Side-chain swaps in a nanobody against a Streptomyces I36 protein

The target is a Streptomyces protein of peptidase inhibitor family I36. The site is mostly loops, rich in acidic and other polar residues, together with a short helical stretch and parts of strands. Everything said here about structures and binding comes from computation rather than measurement.

Target sequence: MSKARLAGTVAAVAAAVALGCGTGTEAQAAAPTSPSAVSPQVTSCPAASGYACFWVNSYRGGTMGKVSGDNPDFRYVHNTSGCTEYPGSWNDCISSVENQGTQCTVFFYSDAQYLGTRHSLSIGDRVNDFSLPSSQGGYNDPNFNDAISSNSWC

Starting nanobody: QVQLQESGGGLVMTGGSLRLSCAVSGRTDSTYSMAWFRQAPGKEREFVSGMRWNKRTAYSADSVKDRFTISRDKTKNTVYLQMNSLKPEDTAVYYCAARLSRVKRMISDIDIYDYWGQGTQVTVSS

Predicted complex (target, then binder):
Amino acid sequence: MSKARLAGTVAAVAAAVALGCGTGTEAQAAAPTSPSAVSPQVTSCPAASGYACFWVNSYRGGTMGKVSGDNPDFRYVHNTSGCTEYPGSWNDCISSVENQGTQCTVFFYSDAQYLGTRHSLSIGDRVNDFSLPSSQGGYNDPNFNDAISSNSWC
Amino acid sequence: QVQLQESGGGLVMTGGSLRLSCAVSGRTDSTYSMAWFRQAPGKEREFVSGMRWNKRTAYSADSVKDRFTISRDKTKNTVYLQMNSLKPEDTAVYYCAARLSRVKRMISDIDIYDYWGQGTQVTVSS
Repeated sequence: MSKARLAGTVAAVAAAVALGCGTGTEAQAAAPTSPSAVSPQVTSCPAASGYACFWVNSYRGGTMGKVSGDNPDFRYVHNTSGCTEYPGSWNDCISSVENQGTQCTVFFYSDAQYLGTRHSLSIGDRVNDFSLPSSQGGYNDPNFNDAISSNSWC
Repeated sequence: QVQLQESGGGLVMTGGSLRLSCAVSGRTDSTYSMAWFRQAPGKEREFVSGMRWNKRTAYSADSVKDRFTISRDKTKNTVYLQMNSLKPEDTAVYYCAARLSRVKRMISDIDIYDYWGQGTQVTVSS
């Protein structure tokens, strides 16, 4: 009796369940009210993953992307972030980088087709802010911010 | 201060081409990005195409991305808009705009552009 009133939390809608669109047997499974309390902190680049990782903002801020091969044109590297108008891409969108490749240095370029200014990043290294001096882990190149448009591997 | 002067507008038949120019003067070494916007009668000003001053990559509105190309010549301090396959709905006043701020905002965001030209009329007739 009293517990039925606690269930008056109609959070029994917690059974909000997945409903198949008229096919198959509908299960009375526990509700999939899985709240996704998003804590959008720094997304970590998986160590020794074979990826070069990059972030929309400096210091690994915002959405993270990753590549494992050469990409001659970041307009075709898909991005769900809203930092560029070019079809949801990573082009001209990157402010920090990390190399978790396992084989060699990654190169980033400020123009497509491996053109423009080139900067390198050794295995295991990260650049949090491209404007920082080399002695502080940067490239001393504020114009490289939001400029990466291609990458290659050594 | 940056001063912008558009030219190259005019009357053209459907399917034709025009090339707009925007002469940039003043503190051109501080320019971060340039863009073209347009305003048709009775409509709000809308983004057409833009690019960073120190890069070659262009960004264009979906409605024009296969027909219009932005470019620049740094030695002439000039930005261009090559408009091909023109349609009557391209009729508008076209504005050149300059951005000095490096704040991370979309290149299409009208509010980041500090300086504007007077505009040049493009009319596409059938």

Numbering is sequential along each chain, not by an antibody scheme. Every swap is in the binder, and each mutant is made from and compared with the template, the best design up to that point.

Tyr32→Asn, in CDR1, is predicted to weaken binding. The tyrosine only grazes target Asn145 and Asp146, yet the mutant has no reliable pose. Such light contact does not explain the loss, though the ring may help support the binder's loops.

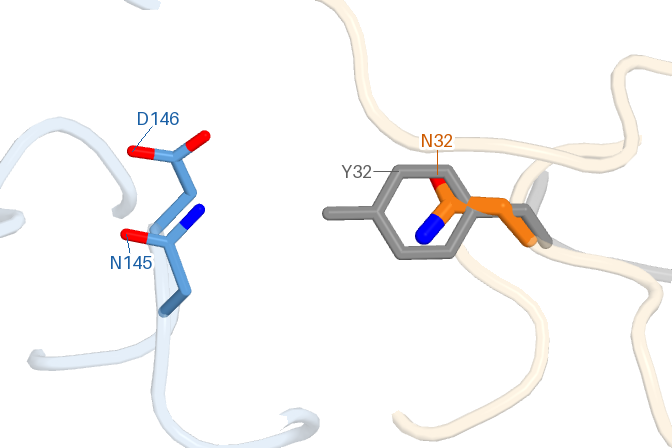
Tyr32→Asn near target Asn145 and Asp146, with the old side chain in gray, the new one in orange and target residues in blue. Each close-up shows one of several predicted models, with close polar atoms joined by dashes; the description keeps to bonds found in a majority of the models.

Lys55→Gly in CDR2 with Met106→Leu in CDR3 comes out behind in the prediction. Lys55 forms a salt bridge with target Asp92 and hydrogen bonds to Ser149 and the backbone of Ser110 and Ala147, while Met106 rests on target Glu85. The mutant cannot be placed with confidence. Glycine has no side chain to replace the lysine's bonds, making it the likelier cause, but neither swap is tested alone.

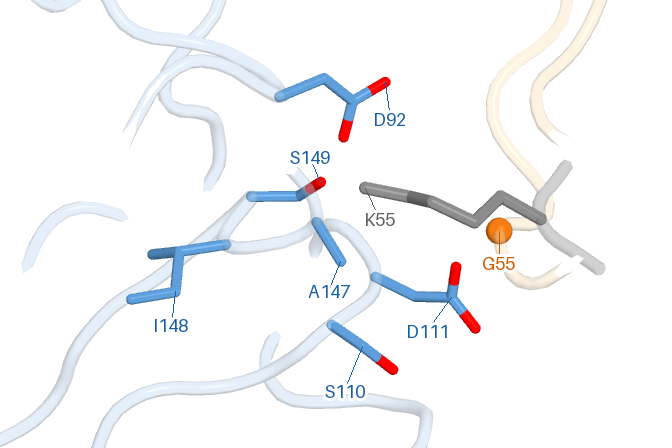
Lys55→Gly beside target Asp92, Ser110, Ala147 and Ser149.

With Ser30→Trp in CDR1, Asn54→Leu in CDR2 and Met106→Lys in CDR3, computed binding goes up. Asn54 has no steady contact, whereas leucine lies against target Ser110, Asn143 and Phe144, plausibly burying nonpolar surface. Trp30 only brushes target Asn143, and position 106 moves from target Glu85 to Tyr86. The pose shifts, bringing binder Thr31 and Tyr32 against target Asn143, with Tyr32 also bonding to the backbone of Asn145. The gain belongs to the swaps as a group, and this mutant becomes the template.

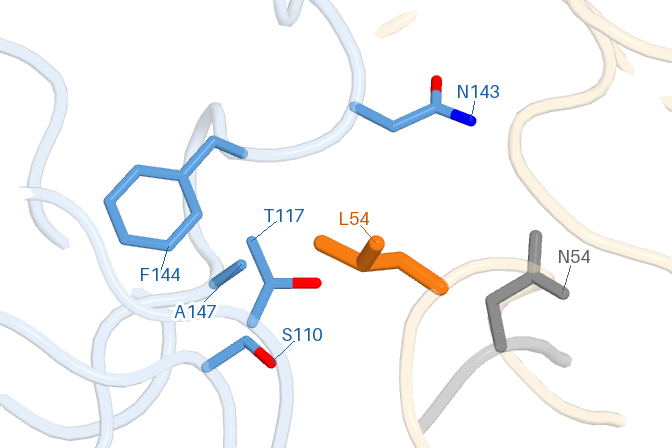
Asn54→Leu beside target Ser110, Asn143 and Phe144.

Asp29→Ser in CDR1 with Arg52→Lys in CDR2 is computed to be favorable. Position 29 is at the fringe of target Asn143 both before and after. Arg52 hydrogen-bonds to the backbone of target Asn143, Asn145 and Asp146; lysine keeps the Asp146 bond and adds a salt bridge to Asp92. Nearby, binder Lys104 gains a hydrogen bond to target Ser95, and Lys106 leaves target Tyr86. Both the new charge pair and the removal of a negative charge near an acidic site could contribute. Both swaps are carried forward.

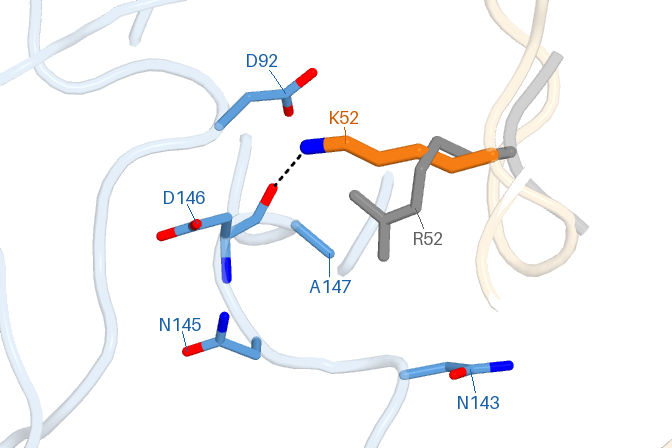
Arg52→Lys among target Asp92, Asn143, Asn145 and Asp146.

Tyr59→Ile, in CDR2, is predicted to strengthen binding. Tyrosine lies against target Glu85 and Tyr86 and hydrogen-bonds to Asp92, while isoleucine keeps only the Glu85 contact. The contacts do not account for the gain, although a smaller side chain may fit this edge more easily. Ile59 joins the template.

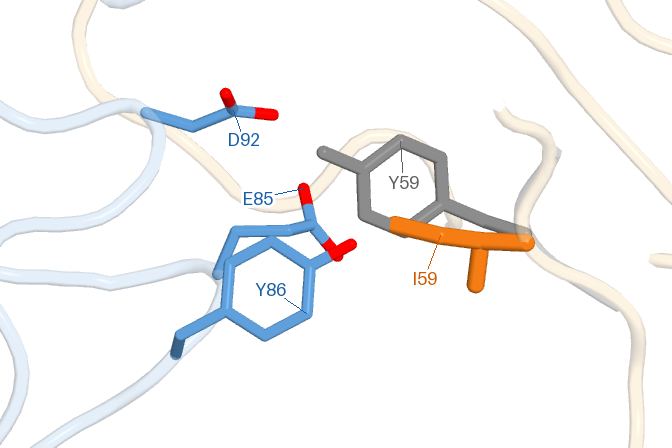
Tyr59→Ile near target Glu85, Tyr86 and Asp92.

Computed binding goes down with Arg102→Lys in CDR3. Arginine rests on target Pro142, and its backbone bonds to Asn145. Lysine instead touches Asn145 and forms a salt bridge with target Asp129. Meanwhile binder Tyr32 loses its bond to target Asn145, and binder Lys52 its bridge to target Asp92. The new charge pair apparently does not repay these losses, so arginine stays.

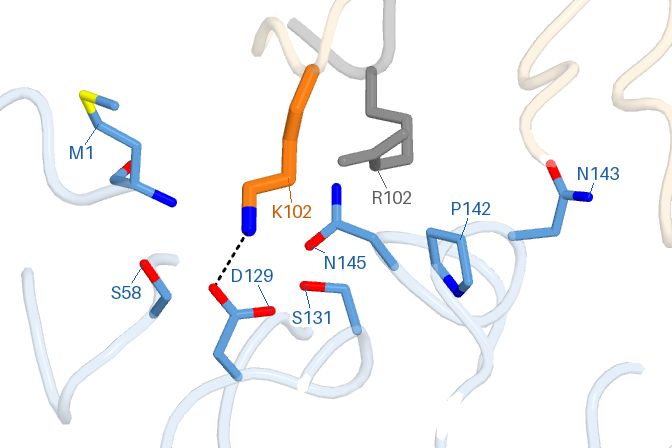
Arg102→Lys near target Asp129, Pro142 and Asn145.

The CDR3 swaps Lys104→Glu, Arg105→Ser and Ile107→Lys come out far behind in the prediction. Lys104 forms a salt bridge with target Asp146 and hydrogen bonds to Ser95 and the backbone of Val56 and Cys93. Arg105 skims target Thr84 and Glu85, and Ile107 holds Glu85 through packing and a backbone bond. No dependable pose remains. Glutamate would probably be repelled by the oxygens that suit Lys104, though the other swaps may share the blame.

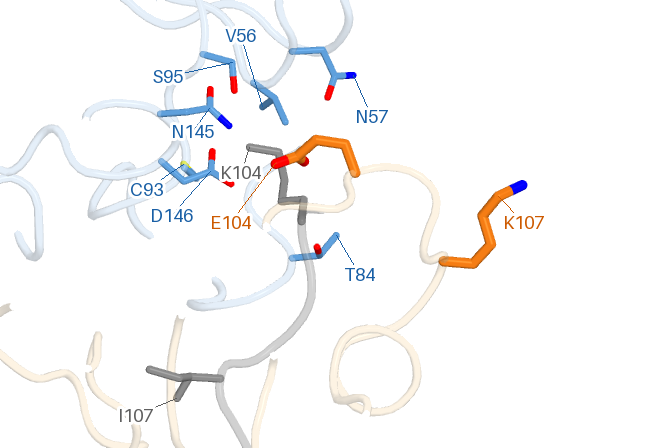
Lys104→Glu and Ile107→Lys, with target Val56, Thr84, Cys93, Ser95 and Asp146.

Lys55→Arg with Lys106→Arg is predicted to weaken binding greatly. In the template, Lys55 bridges to both Asp92 and Asp111 of the target, and Lys106 lies on target Thr84. The mutant keeps both charges but has no credible pose. Arginine's broad, flat tip may not fit the oxygens surrounding the compact amine of Lys55, although the effect of Arg106 cannot be separated.

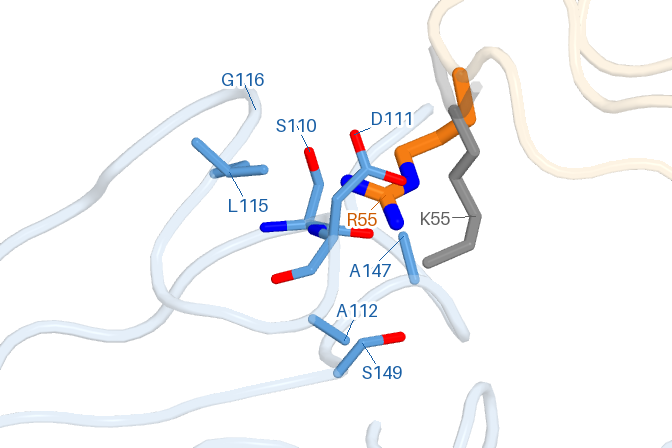
Lys55→Arg laid onto the template's pose, near target Ser110, Asp111, Ala147 and Ser149.

Combining Lys52→Gln, Arg56→Asn and Lys104→Phe is computed to be strongly unfavorable. The lysines pair with target Asp92 and Asp146, respectively, and Arg56 in CDR2 bonds to target Asp111 through its own backbone. The mutant's placement is uncertain. Each swap removes a positive charge facing an acidic surface, and phenylalanine cannot supply the hydrogen bonds of Lys104.

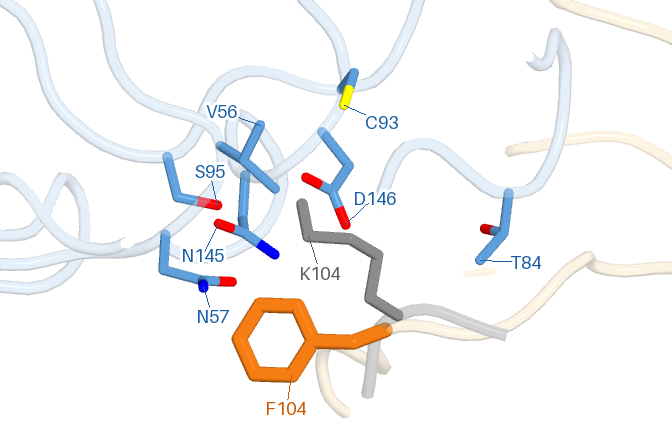
Lys104→Phe laid onto the template's pose, near target Val56, Cys93, Ser95 and Asp146.

With Tyr32→Ser, Arg102→Asp and Ile107→Lys, computed binding goes down sharply. The original residues contact target Asn143 and Asn145, Pro142 and Asn145, and Glu85, respectively, and the mutant yields no trustworthy pose. Loss of the ring, the reversed charge and loss of the branched side chain are all possible causes.

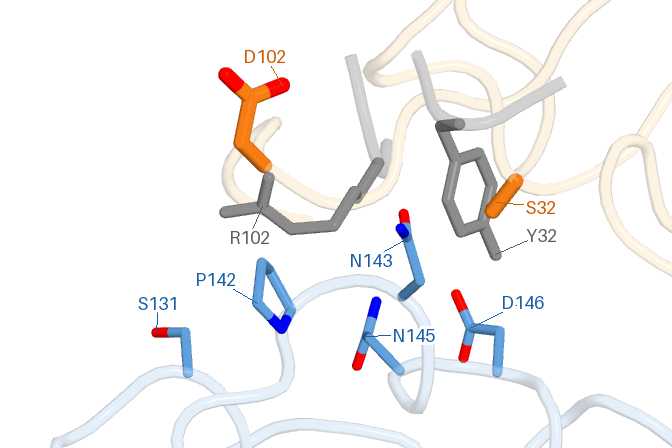
Arg102→Asp and Tyr32→Ser near target Pro142, Asn143 and Asn145.

Lys104→Ser is computed to be highly unfavorable. This swap alone leaves the binder without a reliable pose. Serine is short and neutral, so it presumably cannot reach target Val56, Cys93 and Ser95 or balance the charge of Asp146. The result marks Lys104 as a predicted anchor.

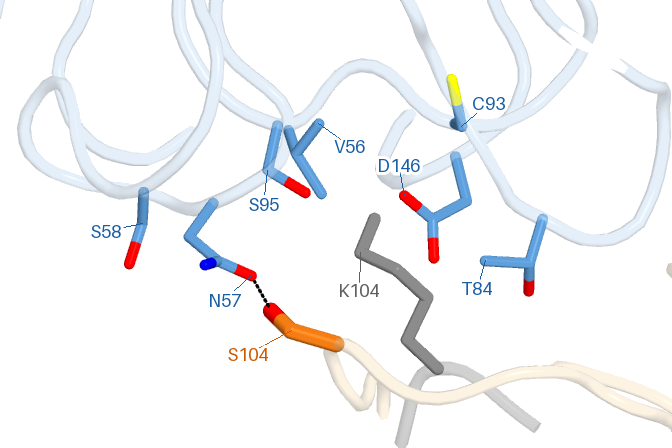
Lys104→Ser beside target Val56, Cys93, Ser95 and Asp146.

Tyr32→Lys, Arg102→Asn and Lys104→His together fall far behind in the prediction. The first two replace residues lying on target Pro142, Asn143 and Asn145, and no pose is well supported afterward. Histidine is shorter than lysine and mostly uncharged, so it is probably a poor partner for target Asp146, but its share of the loss is unknown.

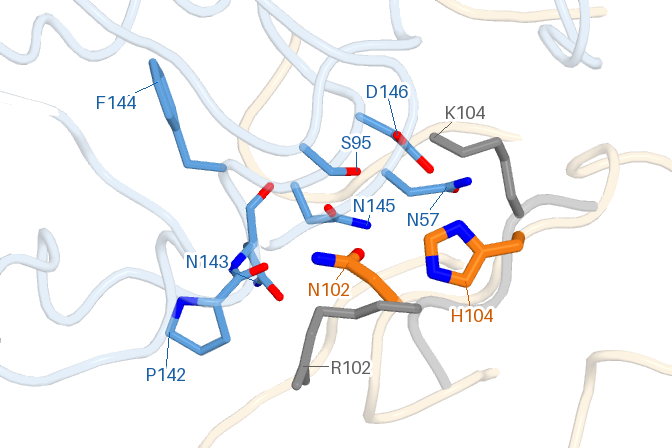
Lys104→His and Arg102→Asn laid onto the template's pose, near target Ser95, Pro142, Asn145 and Asp146.

Leu54→Asn, a return to the starting residue, is predicted to weaken binding substantially. Asparagine still touches target Asn143 but loses Ser110 and Phe144. Binder Lys52 loses its bridge to target Asp92, and binder Arg102 turns from target Pro142 and Asn145 to Asp129. This isolated swap supports a role for leucine in the earlier gain, probably as nonpolar packing that steadies the surrounding contacts.

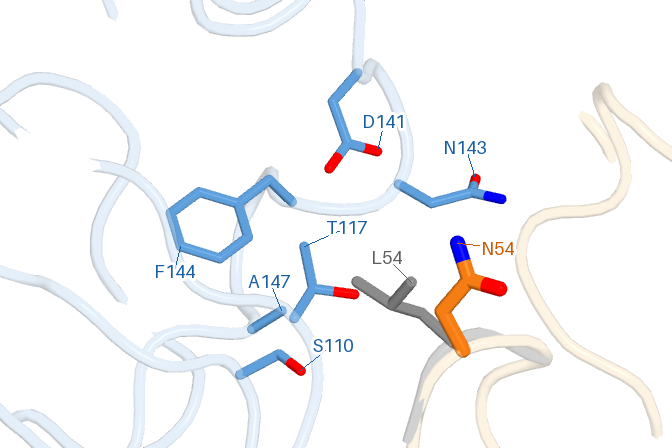
Leu54→Asn beside target Ser110, Asn143 and Phe144.

Computed binding drops steeply with Tyr32→Arg. The tyrosine's contacts with target Asn143 and Asn145 give way to packing and a hydrogen bond at Pro142. Binder Arg102 again leaves target Pro142 and Asn145 for Asp129. A flexible, charged chain seems unable to organize this patch as the ring does.

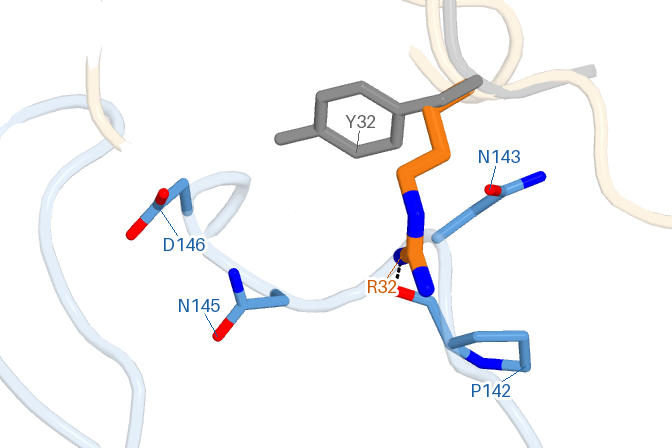
Tyr32→Arg near target Pro142, Asn143 and Asn145.

Thr31→Leu in CDR1 with Ile107→Asp comes out far behind in the prediction. The original residues bond through their backbones to target Asn143 and Glu85, respectively, and the mutant has no convincing pose. Aspartate beside target Glu85 would bring like charges together, though Leu31 may also interfere.

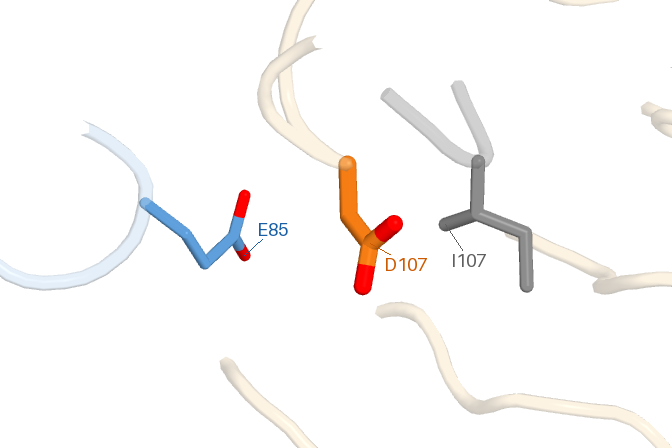
Ile107→Asp beside target Glu85.

Ile107→Thr is computed to be very unfavorable. Threonine keeps the backbone bond to target Glu85 and replaces packing with another hydrogen bond. Across the interface, binder Tyr32 comes off target Asn143, and binder Leu54 off target Ser110 and Phe144. Isoleucine's nonpolar bulk may help seat the whole binder, which an extra polar bond does not achieve.

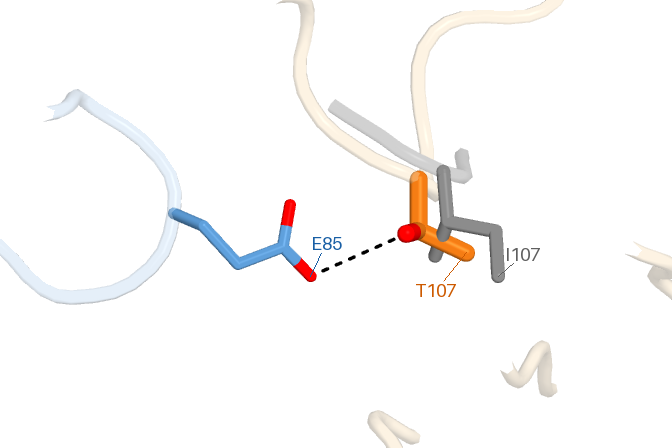
Ile107→Thr beside target Glu85.

The best design overall is the template carrying Asp29→Ser, Ser30→Trp, Arg52→Lys, Asn54→Leu, Tyr59→Ile and Met106→Lys. It comes out far ahead of the starting nanobody in the prediction, and its interface is modelled with confidence.

Final nanobody: QVQLQESGGGLVMTGGSLRLSCAVSGRTSWTYSMAWFRQAPGKEREFVSGMKWLKRTAISADSVKDRFTISRDKTKNTVYLQMNSLKPEDTAVYYCAARLSRVKRKISDIDIYDYWGQGTQVTVSS

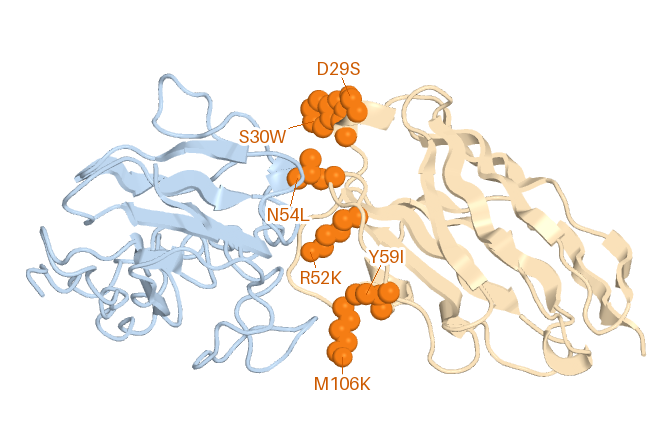
The final complex, with the target in pale blue, the binder in pale orange and side chains that differ from the start as orange spheres.

The predictions favor a binder that places lysines among this target's acidic side chains and backbone oxygens: Lys104 at target Asp146, Lys55 at target Asp92 and Asp111, and Lys52 at target Asp92. The evidence is clearest for Lys104, since the others are changed only in combination. Around these charges, the models prefer nonpolar Leu54 against target Phe144, aromatic Tyr32 on target Asn143, Arg102 on target Pro142, and isoleucines at binder positions 59 and 107 against target Glu85.

The predictions argue against removing the lysine charges, adding acidic residues at the interface, or trading packing at binder positions 54 and 107 for polar groups. They also caution against treating lysine and arginine as interchangeable, or taking a new bond as progress: every mutant that forms a salt bridge to target Asp129 loses contacts elsewhere and is computed to bind less well.